# Mutating an antibody Fv against a Leucobacter helix-turn-helix protein

The target is a helix-turn-helix protein from Leucobacter, its residues written without a prefix: MLLVRQEIGDVLRDFRLQKGRTLRQVAGDASVALGYLSEVERGQKEASSEILAAVADALDTPLSVILGEVSERLAIVEGLSLPMPSRVPDTVPVELVSGYGSELVTR

The starting Fv has heavy (H:) and light (L:) chains, each numbered sequentially: VH: EVQLVESGGGLVQPGGSLRLSCAASGYDITYYIMNWVRQAPGKGLEWMGWILAQDDSEIYADSVKGRFTFSLDTSKSTAYLQMNSLRAEDTAVYYCARGLYSGTSDYWGQGTLVTVSS VL: DIQMTQSPSSLSASVGDRVTITCKASQNIDDELAWYQQKPGKAPKALIYSASRLASGVPYRFSGSGSGTDFTLTISSLQPEDFATYYCQQLDINSSTFGQGTKVEIK

Folding the sequences together gives this model.
Amino acid sequence: MLLVRQEIGDVLRDFRLQKGRTLRQVAGDASVALGYLSEVERGQKEASSEILAAVADALDTPLSVILGEVSERLAIVEGLSLPMPSRVPDTVPVELVSGYGSELVTR
Amino acid sequence: EVQLVESGGGLVQPGGSLRLSCAASGYDITYYIMNWVRQAPGKGLEWMGWILAQDDSEIYADSVKGRFTFSLDTSKSTAYLQMNSLRAEDTAVYYCARGLYSGTSDYWGQGTLVTVSS
Amino acid sequence: DIQMTQSPSSLSASVGDRVTITCKASQNIDDELAWYQQKPGKAPKALIYSASRLASGVPYRFSGSGSGTDFTLTISSLQPEDFATYYCQQLDINSSTFGQGTKVEIK
Repeated sequence: MLLVRQEIGDVLRDFRLQKGRTLRQVAGDASVALGYLSEVERGQKEASSEILAAVADALDTPLSVILGEVSERLAIVEGLSLPMPSRVPDTVPVELVSGYGSELVTR
Repeated sequence: EVQLVESGGGLVQPGGSLRLSCAASGYDITYYIMNWVRQAPGKGLEWMGWILAQDDSEIYADSVKGRFTFSLDTSKSTAYLQMNSLRAEDTAVYYCARGLYSGTSDYWGQGTLVTVSS
Repeated sequence: DIQMTQSPSSLSASVGDRVTITCKASQNIDDELAWYQQKPGKAPKALIYSASRLASGVPYRFSGSGSGTDFTLTISSLQPEDFATYYCQQLDINSSTFGQGTKVEIK
């Protein structure tokens, strides 16, 4: 079972790395201790809402975008509630093998 | 819900140019990498690079660097691929796909076919 | 440049078979690897994130394992809708590489 703080940490790390930023740069900009931010990214500490906002600002990314990504990842872990592809018949999907004729046409 | 829709593919002569569009909906494209991936007929997937509007950064694969240009119009939630000096080997289905660093391209468009032929 | 080598290039299997596809990186990529399924005429669909995380809506018969250089996608009991081509992708922000693909065909 994954903890919410692990997904939050992963998401913060992914946005930081996308920007090419070091932990030191983000921690400095957010006015948090380097070791504290490292533990937050690894899911070992729960960040307060104030710290999350400060880190989001340091990443130049709205907190709503960060939490939206966390929400999407949690839904994957929960295995529920995300829109699913249309249900297809057991043996032949709507994109029917016979309808497209293509799945086994070449080897 | 996140959706990506490519358009602008077609037949073009060698040496020609073509601009593809990728209309995104259901999220803010400003903060996510947009990958471009192509697939020649009967071949595998080839990563072409990405663009990120947030910091105006772009990375191109060597195979397209100098000939292709990524751009975005965030007000229209649309990414663009400008292809110049097209060659027969650029014939492929072109996809856009949303990504985030160390994450997978989790949403893909349906693709648009570009055929480069006399 | 990181090379990704998939094995096998193609395979034939029966419904109900256990199918294993491997992907080898030319250097350590930790867990930064994804698996995709592509059916003829369709866009790729993400199956596995971060080497082992199942994407939402993907049946539990799919699983991923490995870290470092050796990665495996397993289908525990092959179903008719699983006939497709499978790709691994190494995820580096500066340069990304797909494996050459593995075509899974019905026997």

All structures and outcomes here are computed predictions, untested by experiment.

## CDR-H1 and the base of CDR-H3

H:Y31 rests on the target's T61, P62 and V65 and makes a backbone hydrogen bond to Q18, which H:I33 also touches. If H:Y31I and H:I33L were adopted, would they be worth keeping?

Prediction: No, binding declines sharply. The variant has no reliable bound structure, and the starting design remains the baseline. Losing the broad aromatic ring may be responsible, but the two mutations cannot be separated.

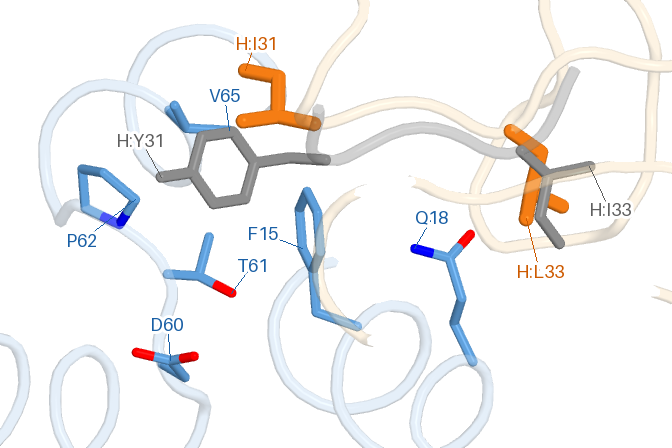
H:Y31I and H:I33L near Q18, T61, P62 and V65, with old side chains gray, new ones orange and target residues blue. These views use one predicted model apiece and draw its polar contacts as dashes; a bond that most other predictions lack is treated as absent in the text.

Is binding preserved, improved or reduced when H:Y31N alone replaces the ring lying on T61, P62 and V65?

Prediction: Greatly reduced, with no dependable placement on the target. Asparagine is small and polar, and probably cannot cover the nonpolar proline and valine surface as tyrosine does.

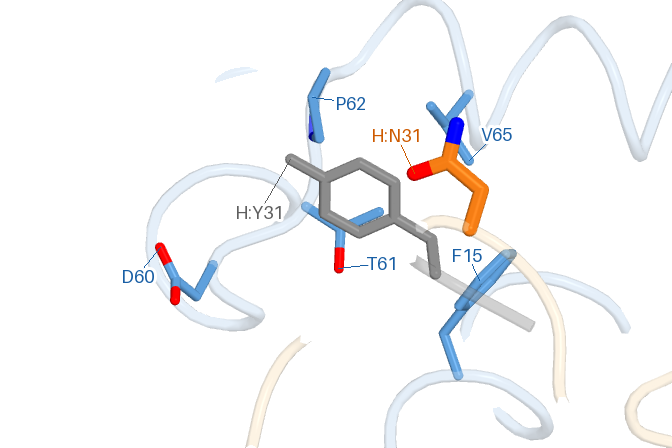
H:Y31N beside target residues T61, P62 and V65.

H:Y32 touches F15 and E69 and hydrogen-bonds to the latter, while H:R98 forms salt bridges with E69 and E72. Is the variant with H:Y32S and H:R98L a stronger binder than the baseline?

Prediction: No, far weaker, and its position on the target is uncertain. Serine lacks the ring and leucine the charge, so together they probably leave this acidic patch without its partners.

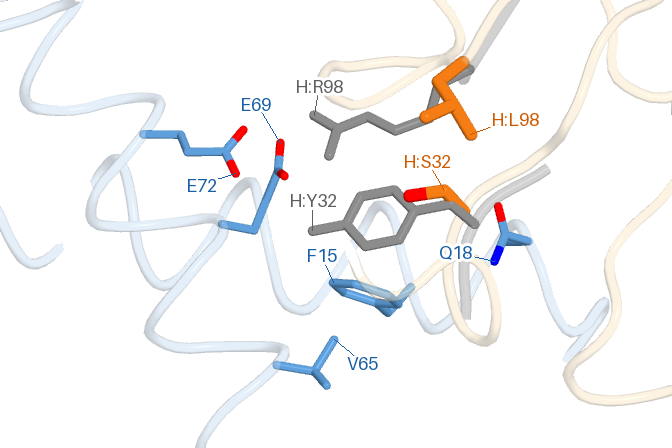
H:Y32S and H:R98L with target residues F15, E69 and E72.

## The loops around Q18

H:G103, in CDR-H3, has no consistent contact with the target. In which direction does H:G103L push binding?

Prediction: Upward, and this variant becomes the baseline. The leucine lies against L17 and Q18, and the binder shifts. H:D55 gains a salt bridge to K19, H:S102 gains a backbone hydrogen bond to D14, and H:Y101 trades L17 for R73. Added nonpolar contact may explain the gain, as may a stiffer loop once glycine is gone.

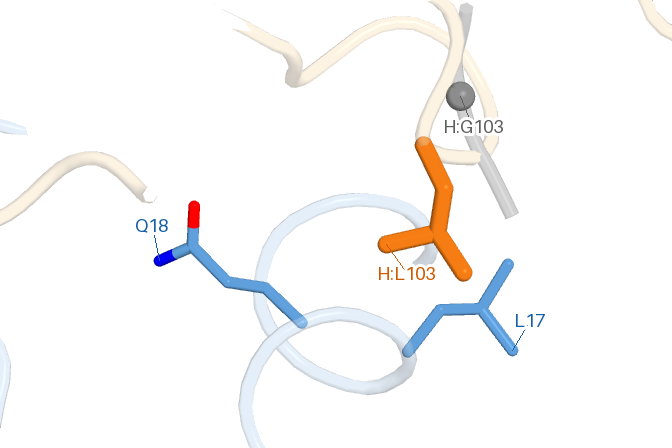
H:G103L beside target residues L17 and Q18.

H:Y31 now covers P62 and V65, H:I33 leans on Q18, and both make backbone hydrogen bonds to Q18. Assuming a variant with H:Y31L and H:I33V were built, would it beat the baseline?

Prediction: Probably not; it would fall far short. No convincing complex emerges. Both replacements are hydrophobic, which suggests that hydrophobicity alone is not enough in this loop.

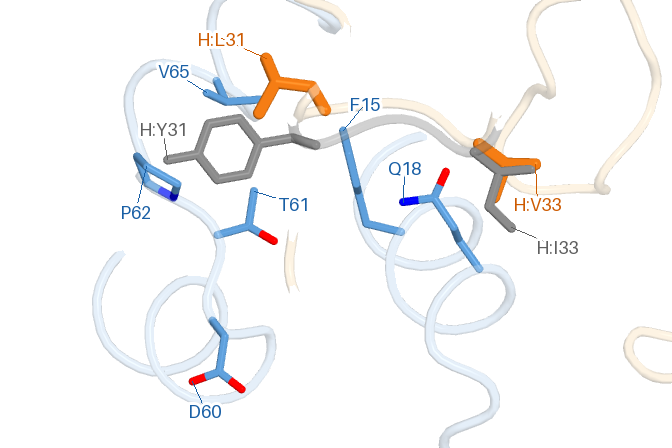
H:Y31L and H:I33V near target residues Q18, P62 and V65.

H:I33 shares Q18 with L:I93 of CDR-L3, which also touches G20. Would H:I33A and L:I93Y be worth keeping if adopted together?

Prediction: Yes, binding improves, and both join the baseline. L:Y93 spans Q18, K19 and G20, while H:A33 keeps only the backbone hydrogen bond. As the binder resettles, H:L100 reaches Q18, H:L103 leaves it, and H:Y101 exchanges R73 for D14 and L17. A smaller side chain and a larger one may jointly fit this helix end better, though neither is tested alone.

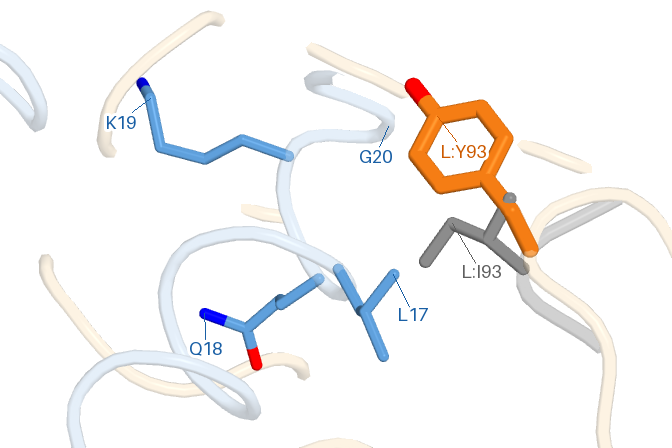
L:I93Y with target residues Q18, K19 and G20.

H:Y31 lies over T61, P62 and V65, and L:S56 of CDR-L2 touches I76. Is binding preserved, improved or reduced following H:Y31M and L:S56G?

Prediction: Severely reduced, with no trustworthy bound structure. Flexible methionine is probably another poor substitute for the flat ring, although removing the serine side chain may contribute.

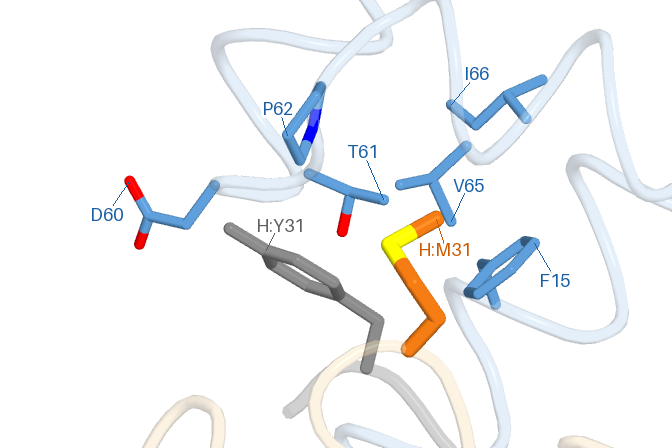
H:Y31M near target residues T61, P62 and V65.

## The charged patches and their neighbours

H:D55, in CDR-H2, pairs with the charge of K19, and L:S56 sits against I76. Is the variant with H:D55Y and L:S56H a stronger binder than the baseline?

Prediction: No, weaker. Histidine still touches I76, and tyrosine touches K19 without the salt bridge. The binder moves, and H:Q54 loses hydrogen bonds to T61 and the L59 backbone. These polar losses may contribute, but so may the added bulk at either position.

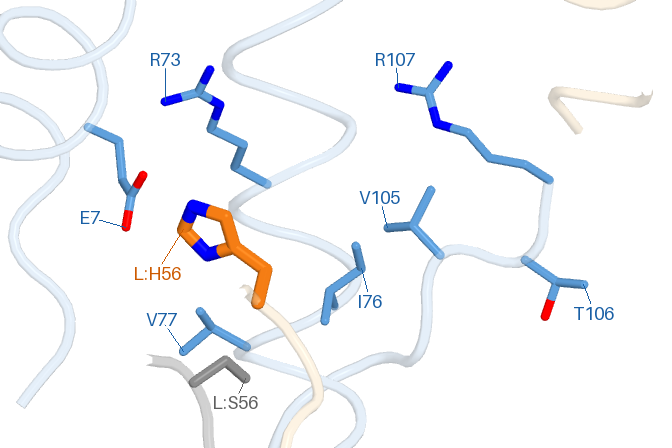
L:S56H near target residues R73, I76 and V77.

H:Y32 contacts F15 and hydrogen-bonds to E69, while H:Y101 covers D14, L17 and Q18. In which direction do H:Y32L and H:Y101I push binding?

Prediction: Steeply downward. H:L32 keeps F15 but loses E69, and H:I101 meets R73 instead of the tyrosine's partners. In the rearranged complex, H:L52 leaves Q18 and H:S102 loses a hydrogen bond to D14. New contacts from H:Q54 to K19 and from H:L103 to L17 and Q18 apparently cannot make up for the missing tyrosines.

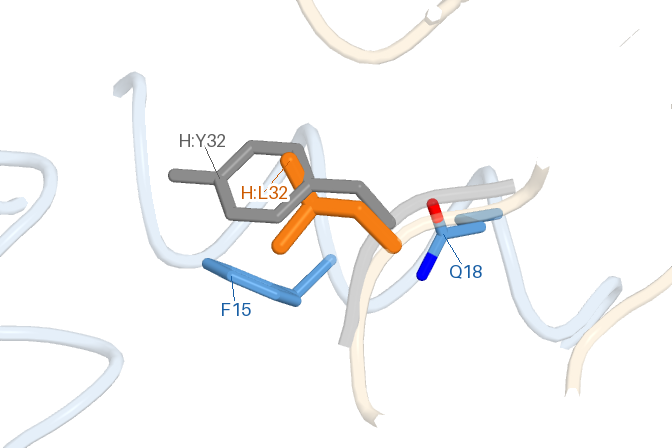
H:Y32L with target residues F15 and Q18.

H:T104 makes no lasting contact with the target. Assuming the H:T104K variant were built, would it beat the baseline?

Prediction: Probably not; they would be about even, so threonine stays. Lysine forms salt bridges with E7 and D10 and touches R73, and a shift lets H:Q54 hydrogen-bond to K19. The cost of stripping water from the charges may cancel the benefit of pairing them.

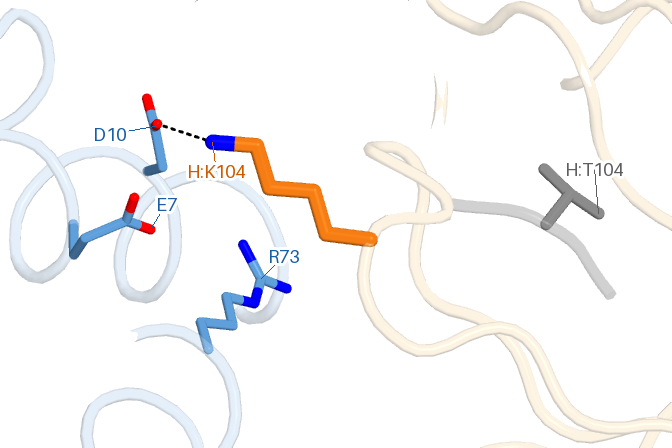
H:T104K with target residues E7, D10 and R73.

H:L100 nestles among D14, F15, Q18 and E69, and H:L103 now touches R73. If H:L100T and H:L103M were adopted, would they be worth keeping?

Prediction: No, binding declines heavily, and the binder cannot be placed with confidence. A shorter, more polar threonine plausibly underfills the space beside F15, though the methionine may share the blame.

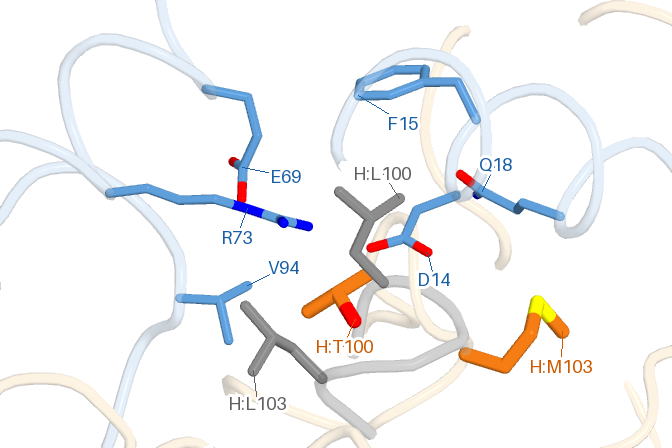
H:L100T and H:L103M near target residues D14, F15, Q18, E69 and R73.

## Contacts at K19, I76 and Q18

H:Q54 touches K19 and hydrogen-bonds to T61 and the backbone of L59 and D60. Is binding preserved, improved or reduced following H:Q54S?

Prediction: Preserved, and the baseline is unchanged. Serine replaces that network with a hydrogen bond to K19. The glutamine's bonds seem to bring little net benefit, perhaps because they require pinning down a flexible side chain.

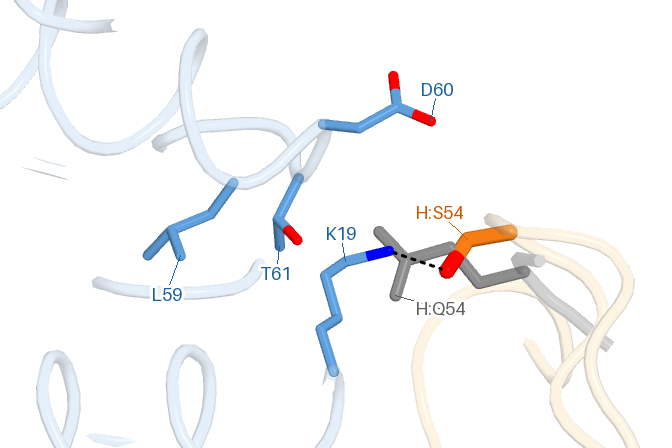
H:Q54S with target residues K19, L59, D60 and T61.

L:S56 rests against I76. Is the L:S56Q variant a stronger binder than the baseline?

Prediction: No, roughly equivalent, and serine stays. Glutamine touches the same isoleucine, so its longer polar side chain appears to add nothing useful.

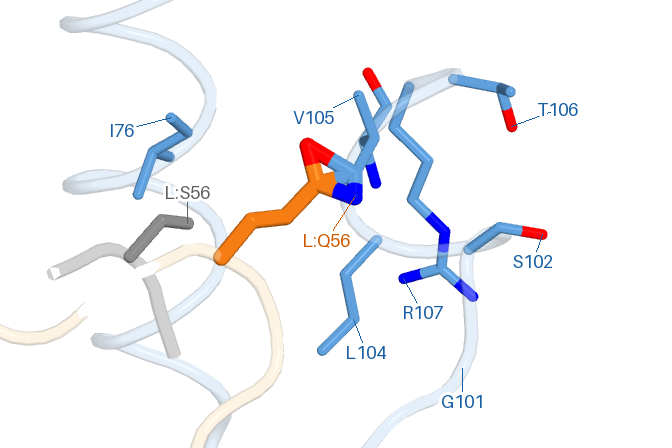
L:S56Q beside target residue I76.

H:A33 meets the target only through its backbone hydrogen bond to Q18. In which direction does H:A33R push binding?

Prediction: Nowhere much, and alanine is retained. The binder shifts, and arginine keeps that bond, lies along Q18 and hydrogen-bonds to its backbone. The position seems to tolerate a long side chain without rewarding it.

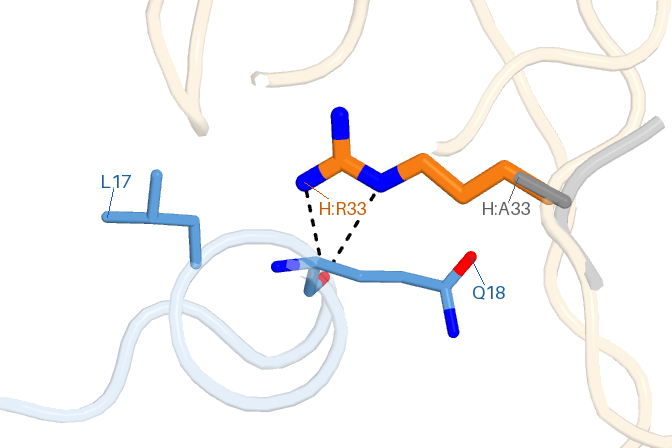
H:A33R with target residues L17 and Q18.

## CDR-L3 and the heavy-chain loops

H:Q54 reaches K19, L59, D60 and T61, whereas L:L91 has no regular target contact. Assuming a variant with H:Q54S and L:L91A were built, would it beat the baseline?

Prediction: Most likely, yes, and both mutations are carried forward. H:S54 hydrogen-bonds to K19, L:A91 makes no regular contact either, and the binder shifts, losing the salt bridge from H:D55 to K19. Since H:Q54S alone changes little, the gain appears to need L:L91A, by itself or in combination. The contacts do not explain it; the smaller residue might let neighbouring loops settle differently.

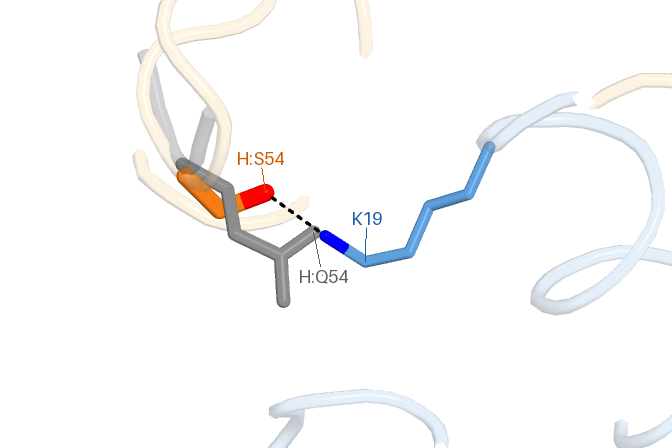
H:Q54S beside target residue K19.

L:S95 also lacks a stable contact with the target. If L:S95T were adopted, would it be worth keeping?

Prediction: No, binding declines. Threonine gains no contact, yet the binder moves. Direct contacts offer no explanation, although a branched side chain could alter the shape of CDR-L3.

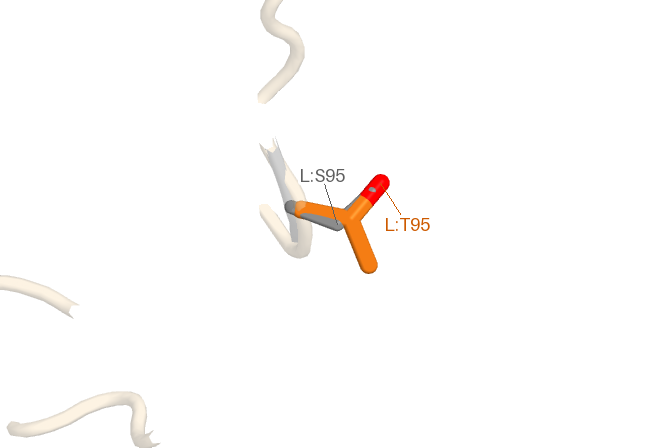
L:S95T, with no target residue near enough to be drawn.

H:L100 contacts D14, F15, Q18 and E69, and L:Y93 covers Q18, K19 and G20. Is binding preserved, improved or reduced following H:L100V and L:Y93F?

Prediction: Much reduced, so the baseline stands. Phenylalanine keeps the tyrosine's partners, but valine reaches only D14 and F15. The binder shifts: H:Y101 leaves D14 and L17, and L:R53 loses a salt bridge to E7, while H:A33 closes on Q18 and H:D55 pairs with K19 again. Valine's shorter reach is the likelier cause, though the lost hydroxyl cannot be excluded.

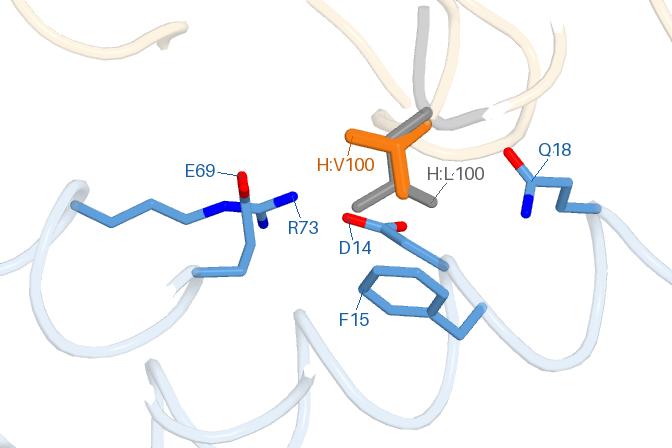
H:L100V with target residues D14, F15, Q18 and E69.

## The whole interface

The best design carries H:I33A, H:Q54S, H:G103L, L:L91A and L:I93Y. It is predicted to bind far better than the starting design, and its interface is modelled with confidence.

Its sequence is: VH: EVQLVESGGGLVQPGGSLRLSCAASGYDITYYAMNWVRQAPGKGLEWMGWILASDDSEIYADSVKGRFTFSLDTSKSTAYLQMNSLRAEDTAVYYCARGLYSLTSDYWGQGTLVTVSS VL: DIQMTQSPSSLSASVGDRVTITCKASQNIDDELAWYQQKPGKAPKALIYSASRLASGVPYRFSGSGSGTDFTLTISSLQPEDFATYYCQQADYNSSTFGQGTKVEIK

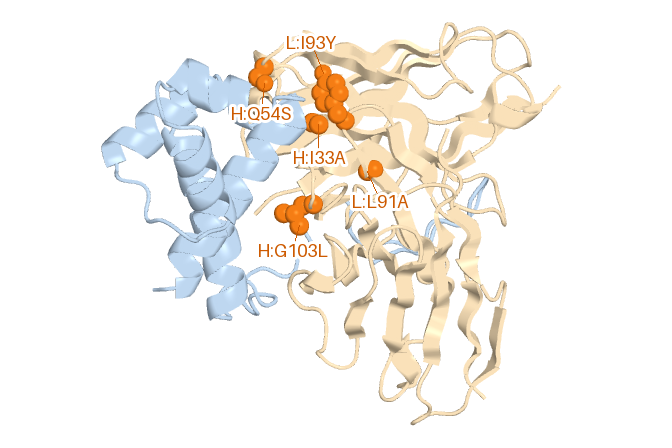
The final complex, with the target pale blue, the binder pale orange and side chains that differ from the start as orange spheres.

What does this target want from a binder?

The predictions favor tyrosine at H:31 over T61, P62 and V65, and leucine at H:100 beside F15. They also favor H:Y32 and H:R98 as hydrogen-bonding and positively charged partners for the E69 and E72 patch, and H:Y101 against D14 and L17. Every variant that replaces one of these is predicted to bind far worse, although only H:Y31 is changed alone.

Around Q18, the predictions favor a small H:A33 paired with an aromatic L:Y93. They also prefer leucine to glycine at H:103, and alanine at L:91 alongside H:S54. Neither H:L103 nor L:A91 is a regular contact in the final complex, so loop shape probably matters too.

The predictions argue against trading the central tyrosines for nonaromatic residues, shortening H:L100, placing threonine at L:95, or enlarging H:D55 and L:S56 together. Extra polar contacts from H:K104 or H:R33 leave predicted binding about level, which suggests that close fit counts for more here than additional salt bridges or hydrogen bonds.